The target is ciliary neurotrophic factor from Elapinae snakes, possibly just one domain of the protein. The site is a mostly helical surface, with a hydrophobic patch bordered by polar side chains and a loop.

Target sequence: LYNGHKHLGIQQVSISYCQLEFCDMERCFNQIRAGLQTYSSYLSHIHQILTDYADHVHLIQKDISSLYHNIQQQMEESLLTIVEYPPAESEPTFVGVHRKIGSYLVLDKLQLFMKGIFQALSHCTKQRESMENSH

Starting nanobody (VHH): QVQLVESGGGLVQPGGSLRLSCVASGFITSFSFMNWFRQAPGKEREFVAGVGGLLGSTYYADSVKGRFTVSRDDAKNTVYLQMNSLKPEDTGVYYCKRLDILLDEQLWGQGTQVTVSS

This is the structural model for those sequences.
Amino acid sequence: LYNGHKHLGIQQVSISYCQLEFCDMERCFNQIRAGLQTYSSYLSHIHQILTDYADHVHLIQKDISSLYHNIQQQMEESLLTIVEYPPAESEPTFVGVHRKIGSYLVLDKLQLFMKGIFQALSHCTKQRESMENSH
Amino acid sequence: QVQLVESGGGLVQPGGSLRLSCVASGFITSFSFMNWFRQAPGKEREFVAGVGGLLGSTYYADSVKGRFTVSRDDAKNTVYLQMNSLKPEDTGVYYCKRLDILLDEQLWGQGTQVTVSS
Repeated sequence: LYNGHKHLGIQQVSISYCQLEFCDMERCFNQIRAGLQTYSSYLSHIHQILTDYADHVHLIQKDISSLYHNIQQQMEESLLTIVEYPPAESEPTFVGVHRKIGSYLVLDKLQLFMKGIFQALSHCTKQRESMENSH
Repeated sequence: QVQLVESGGGLVQPGGSLRLSCVASGFITSFSFMNWFRQAPGKEREFVAGVGGLLGSTYYADSVKGRFTVSRDDAKNTVYLQMNSLKPEDTGVYYCKRLDILLDEQLWGQGTQVTVSS
């Protein structure tokens, strides 16, 4: 299982700090930012592979960029520490034989990642509102 | 058997407004895009506006920016095109198109006529 991820060149992205019973928002946002960077790198390759959908892959790239910058802005406004990771090499380029299959797998994982982000942020928002409303 | 059904077209005076609807019978995924195109007589079909992607972002052709608004109601599987400040050059058949990257799917509706004239 672990070695299968490496052979496909698709890195698993974690948002574990967003899923704690008590959200660690600083670490959570940094995990989300790191994941968004990873998928942005993958999308650059998918744009060249799925040529029939290139314009729409570009729209997805813009969505990722928007979310990344919105989170960074919110972190700066909340005085949270931003962790800058150096750009990693793009991993899907190492799966040349299965370029289309790898692209669809990445997109599916991105969909799950986005669902995970929204669920986790909903959880953290409810937790904060509950604490503020407590007597 | 996915189906797209447009409605809301009609005859309107310049400066008027219309609201088009497109009802889809299928599920909209995170990689779905719902686009509006239009075709004037003797011309090729041209992009007008769309909504989709991971954030449900909207995007517009330059010729309609500021006048048209696209929106989506996921509970009703419906996409709307609000057309304000209509001009004679907006006249044409308006088509709804659904595209989904993961499903490798591109579907067109049958179109609804919009006529802008005095």

Numbering is sequential along each chain, not by an antibody scheme. All structures and outcomes here were model predictions, and none was tested experimentally.

## Variant 1: F33L

There was reason to expect that F33L made binding much weaker. In CDR1, Phe33 had rested against target His56, Leu59 and Ile60. Leucine lost Ile60, and a backbone hydrogen bond between binder Ser30 and target Gln111 also disappeared, suggesting that the ring's reach mattered.

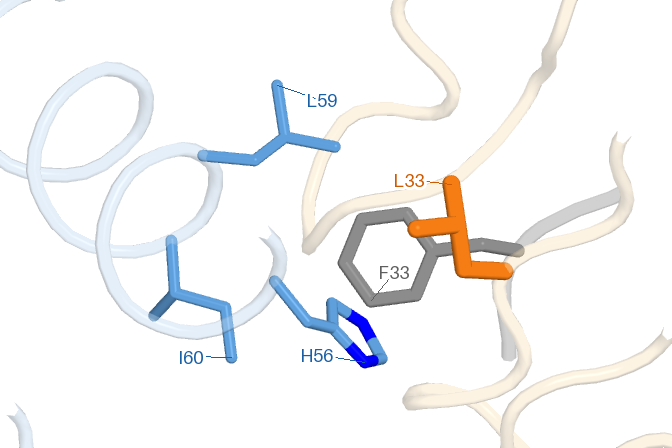
F33L beside target His56, Leu59 and Ile60, with the old side chain gray, the new one orange and target residues blue. Only one of the repeated predictions is pictured each time, with dashes for its possible hydrogen bonds; a bond that most other predictions lack is treated as absent in the text.

## Variant 2: L54P

The L54P mutation seemed to help predicted binding, and this became the working design. In CDR2, proline kept target Ile60, Asp63 and Met114 but gave up Ile64, Leu110 and a backbone hydrogen bond to Asp63. Binder Ser30 also loosened from target Gln111. These losses did not explain the gain, though proline may have stiffened the loop.

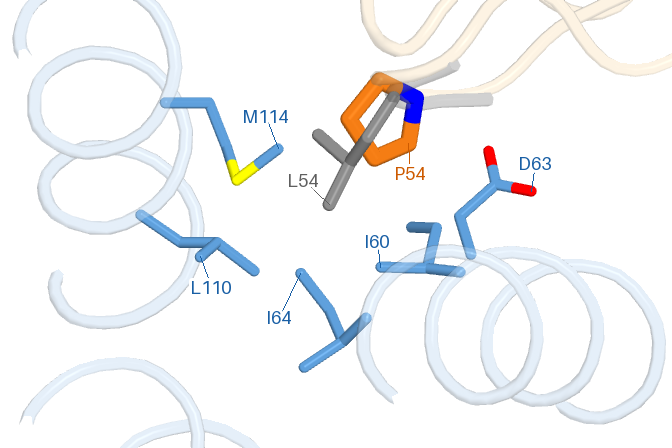
L54P among target Ile60, Asp63, Ile64, Leu110 and Met114.

## Variant 3: S30K, G52D

The S30K/G52D variant was predicted to bind far less avidly than the working design. Ser30 in CDR1 and Gly52 in CDR2 had only grazed target Gln111 and Asp63, respectively. No reliable pose emerged, but an aspartate near Asp63 could have been repelled.

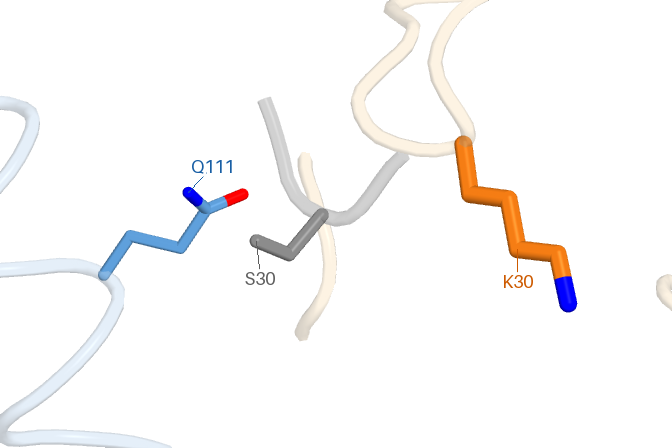
S30K near target Gln111, overlaid on the earlier pose.

## Variant 4: S57G, D104E

S57G with D104E was expected to weaken binding greatly. Ser57 in CDR2 had hydrogen-bonded to target Asp63, and Asp104 in CDR3 to target Tyr53. Glycine lacks the hydroxyl and glutamate lengthens the acid's reach, so both bonds were at risk, although the variant could not be placed with confidence.

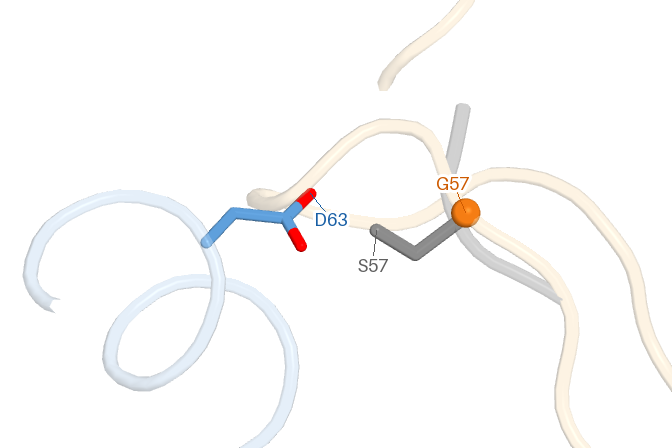
S57G near target Asp63, overlaid on the earlier pose.

## Variant 5: F33Y, I101R

Together, F33Y and I101R seemed to hurt modelled binding badly. Binder Phe33 and CDR3's Ile101 had both touched target His56, with Ile101 also against Tyr53. Adding a hydroxyl and a charge perhaps disrupted this packing, but there was no dependable pose to check.

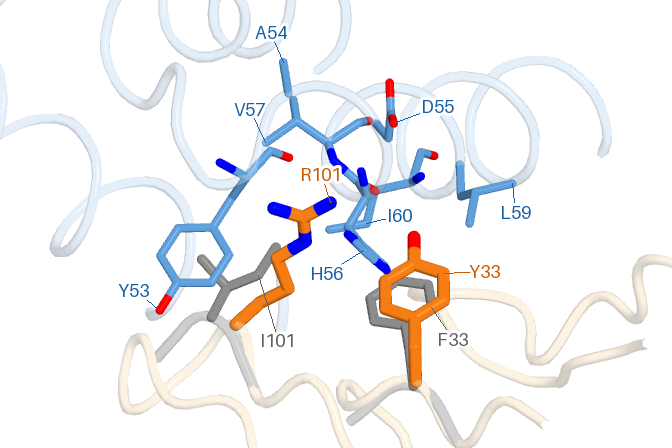
I101R and F33Y near target Tyr53, His56, Leu59 and Ile60, overlaid on the earlier pose.

## Variant 6: F31L, L99I

The F31L/L99I variant was predicted to bind more avidly than the working design, and both mutations were kept. In CDR1, Leu31 retained target Ile60, Leu107 and Gln111 while losing Leu110. In CDR3, Ile99 met target Tyr53 and His56 as leucine had, and binder Leu102 newly reached target Gln111. The hydrophobic fit may have improved, though neither mutation was tested alone.

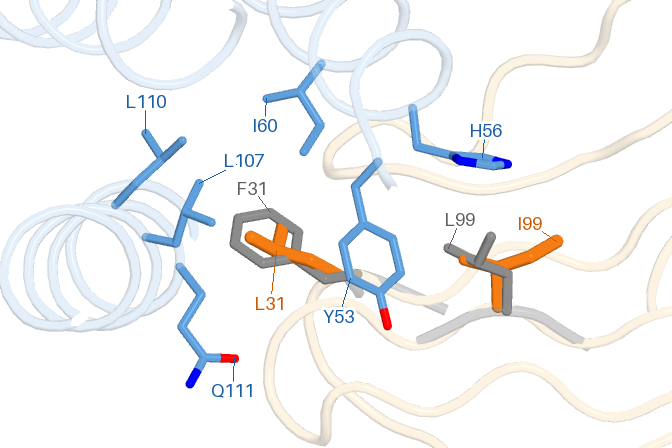
F31L and L99I with target Tyr53, His56, Ile60, Leu107, Leu110 and Gln111.

## Variant 7: N35T, P54H, D104W

There was reason to expect much weaker binding from N35T, P54H and D104W. Asn35 in CDR1 had hardly reached target His56, whereas binder Pro54 sat on the hydrophobic patch and binder Asp104 bonded to target Tyr53. With no trustworthy pose, histidine's polarity and tryptophan's bulk were only suspects.

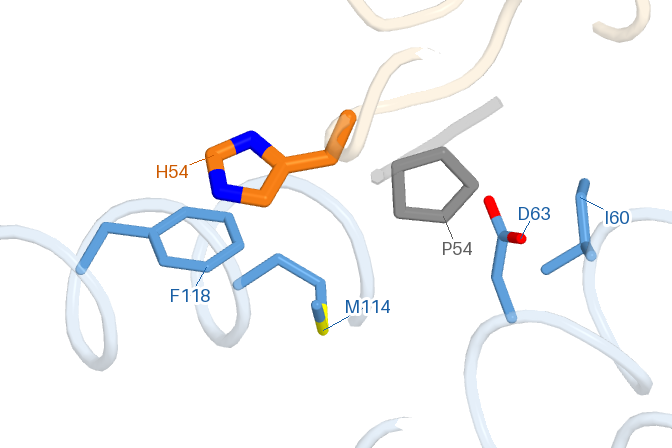
P54H near target Ile60, Asp63, Met114 and Phe118, overlaid on the earlier pose.

## Variant 8: S30H, S57H, I101F

Combining S30H, S57H and I101F seemed to hurt predicted binding severely. The serines had hydrogen-bonded to target Gln111 and Asp63, and the isoleucine had leaned on target Tyr53 and His56. Three rings may have been hard to accommodate, but the new contacts remained uncertain.

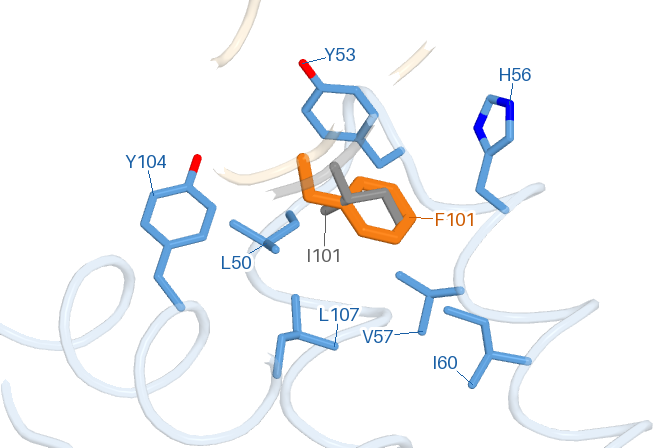
I101F among target Leu50, Tyr53, His56, Val57 and Tyr104.

## Variant 9: S30G, L55M, Y59E

The S30G/L55M/Y59E variant was computed to bind less avidly than the working design. Binder Gly30 bonded to target Gln111 through its backbone. In CDR2, Met55 traded target Phe118 for Leu67 and Met114, Pro54 lost target Asp63, and Glu59 scarcely reached target Leu59, where tyrosine had packed. The lost packing plausibly outweighed the gains.

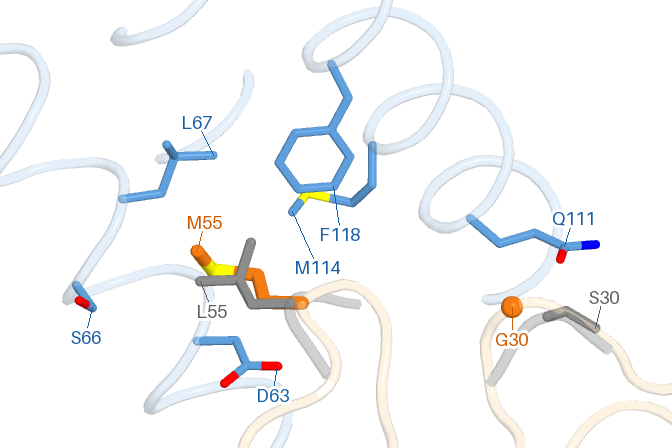
L55M and S30G with target Asp63, Leu67, Gln111, Met114 and Phe118.

## Variant 10: P54Q

P54Q was expected to make binding much weaker. Glutamine kept target Met114 but lost Ile60 and Asp63, and binder Leu55 lost its backbone hydrogen bond to Asp63. A flexible polar side chain apparently suited this greasy spot poorly.

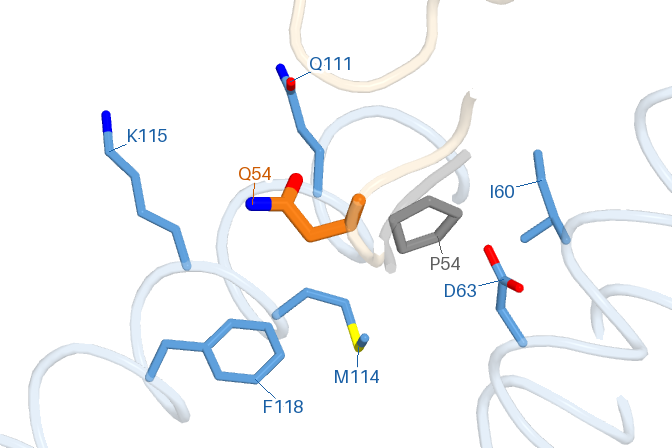
P54Q with target Ile60, Asp63, Gln111 and Met114.

## Variant 11: Y59M, D104Q

Y59M with D104Q seemed to hurt computed binding greatly. Binder Met59 still touched target Leu59, and binder Ser57 gained a backbone hydrogen bond to target Asp63. However, binder Gln104 exchanged its bond to target Tyr53 for packing against target Tyr104, and binder Glu105 and Gln106 lost Tyr53 too. That loosening of CDR3 was the likelier cause.

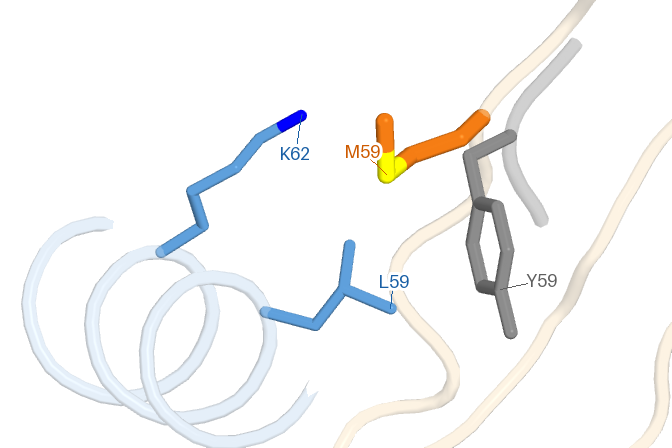
Y59M beside target Leu59 and Lys62.

## Variant 12: L55F

The L55F variant was predicted to bind less avidly than the working design. Phenylalanine still touched target Asp63 and Phe118 and added Leu67 and Met114, but the backbone hydrogen bond to Asp63 vanished. Extra packing apparently did not repay that loss.

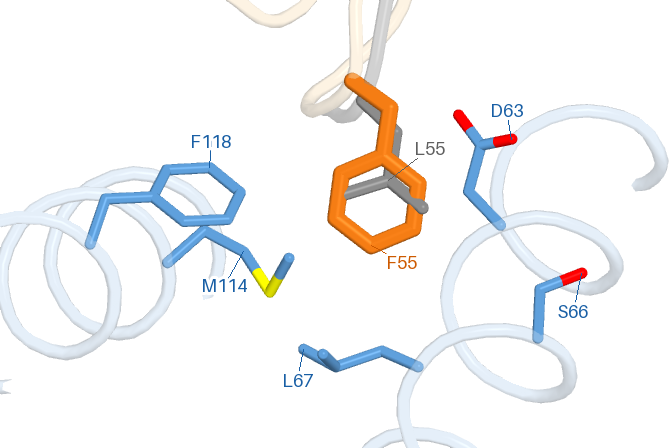
L55F among target Asp63, Ser66, Leu67, Met114 and Phe118.

## Variant 13: P54L, L55K

There was reason to expect that P54L with L55K weakened binding sharply. Binder Leu54 regained target Ile64 and its backbone bond to Asp63, while Lys55 left target Phe118 and hydrogen-bonded to target Ser66. Leucine had already trailed proline at 54, and a charge beside the hydrophobic patch may have added to the cost.

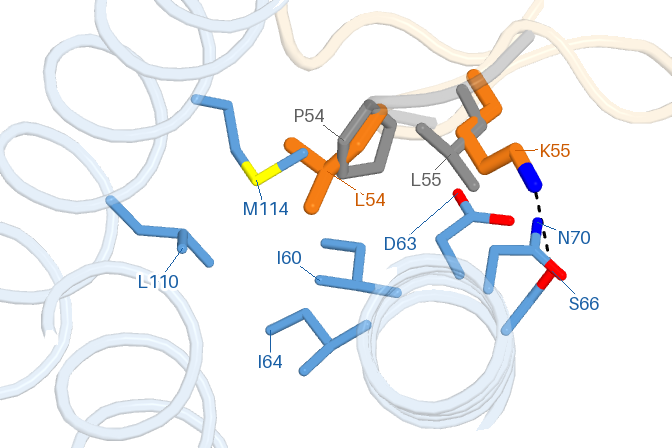
P54L and L55K with target Ile60, Asp63, Ile64, Ser66 and Met114.

## Variant 14: I28T, P54F, S57R

I28T, P54F and S57R together seemed to help predicted binding, and all three entered the working design. Position 28 in CDR1 made no lasting contact before or after. Binder Phe54 kept target Ile60 and Met114, added Leu110 and Gln111, and replaced packing against Asp63 with a backbone hydrogen bond.

Where serine had offered a hydrogen bond, binder Arg57 formed a salt bridge with target Asp63. It also lay against target Lys62, hydrogen-bonding to that residue's backbone and to Ser66. Fuller hydrophobic coverage and charge pairing were both plausible contributors, but their effects were not separated.

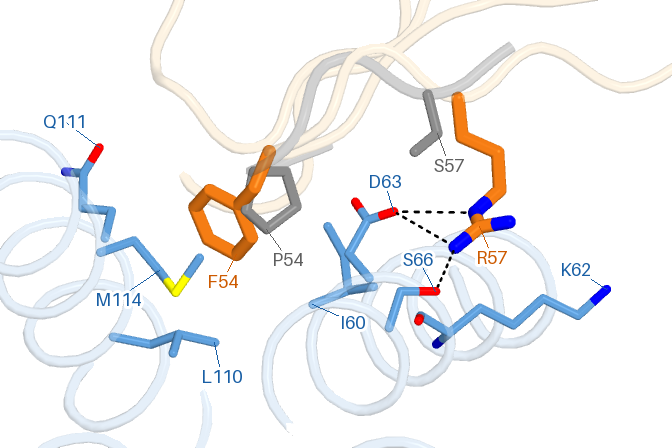
P54F and S57R with target Ile60, Lys62, Asp63, Ser66, Leu110, Gln111 and Met114.

## Variant 15: L102N

The L102N variant was predicted to bind far less avidly than the working design. In CDR3, Leu102 had nestled among target Tyr104, Leu107, Asp108 and Gln111, whereas asparagine merely brushed Asp108. The pose shifted, separating binder Leu31 from target Ile60 and binder Leu55 from target Phe118, and breaking binder Glu105's backbone bond to target Tyr53. Since asparagine is close in size but polar, this suggested that leucine served as a hydrophobic anchor.

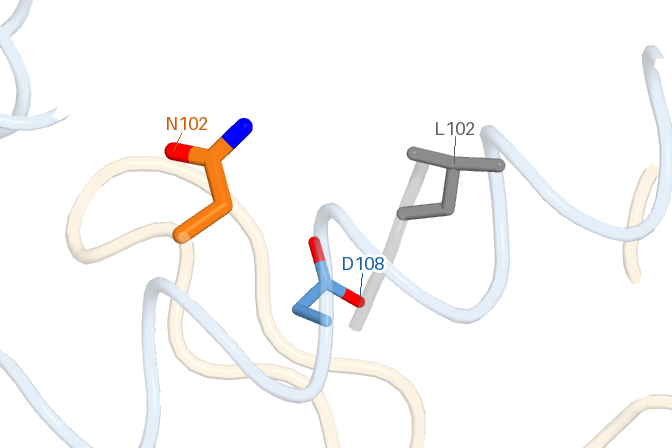
L102N near target Asp108, with the old binder overlaid on the new pose.

## Variant 16: R57S, Q106G

R57S with Q106G was expected to make binding much weaker. The mutations removed the arginine that engaged target Lys62, Asp63 and Ser66, and a CDR3 side chain resting on target Tyr53. No convincing pose resulted. Earlier designs had managed with Ser57, so the glycine may have shared the blame.

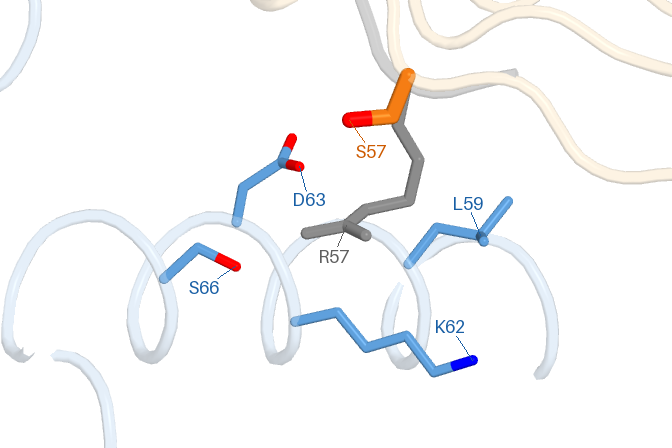
R57S near target Leu59, Lys62, Asp63 and Ser66, overlaid on the earlier pose.

## Variant 17: R57V, I101F, L102N

R57V, I101F and L102N seemed to hurt modelled binding severely. Valine could not replace arginine's salt bridge to target Asp63, and phenylalanine added bulk where isoleucine had met target Tyr53 and His56. The pose was unresolved, but L102N had already been costly alone.

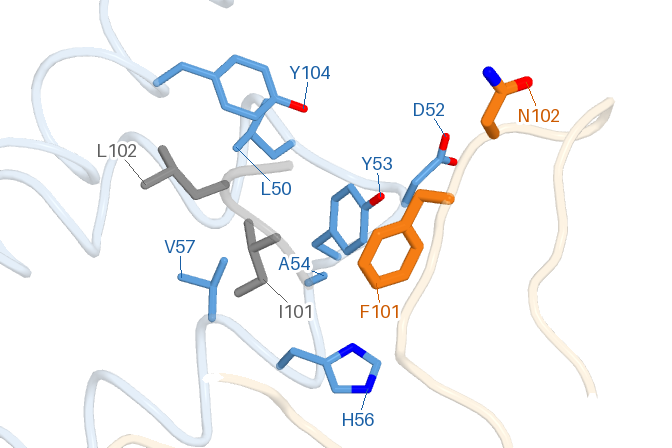
I101F and L102N near target Tyr53, His56 and Tyr104, overlaid on the earlier pose.

## The final design and its lessons

The best design was variant 14, predicted to bind far better than the start and differing from it by I28T, F31L, L54F, S57R and L99I.

Final sequence: QVQLVESGGGLVQPGGSLRLSCVASGFTTSLSFMNWFRQAPGKEREFVAGVGGFLGRTYYADSVKGRFTVSRDDAKNTVYLQMNSLKPEDTGVYYCKRIDILLDEQLWGQGTQVTVSS

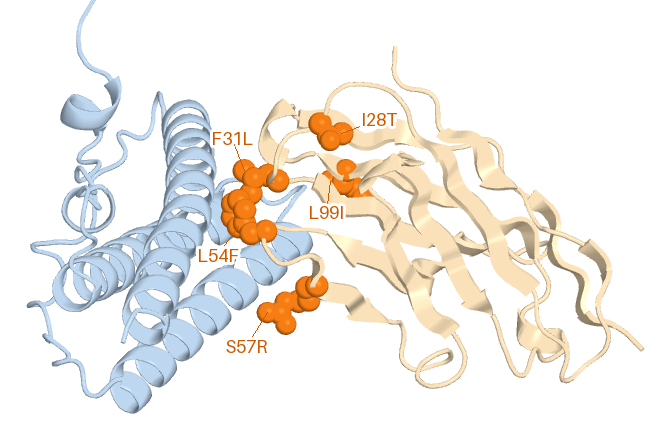
The final complex, with the target pale blue, the binder pale orange and side chains that differ from the start as orange spheres.

The predictions favored hydrophobic binder residues across the target's helices: Leu31, Phe33 and Phe54 around target Ile60, and Leu102 against target Leu107. Proline also served at binder position 54. Around target Asp63, they favored backbone hydrogen bonds from binder Phe54 and Leu55, plus a hydrogen-bond donor at 57, arginine in the best design, with binder Tyr59 covering nearby target Leu59. Target Tyr53 was best held by CDR3, through packing from Ile99, Ile101 and Gln106 and hydrogen bonds from Asp104 and the Glu105 backbone.

The clearest things to avoid in the binder were polar replacements at 54 or 102, a smaller side chain at 33, and extra bulk at 55 that cost a backbone bond. Combined mutations also argued, less directly, against enlarging Ile101 or replacing Asp104.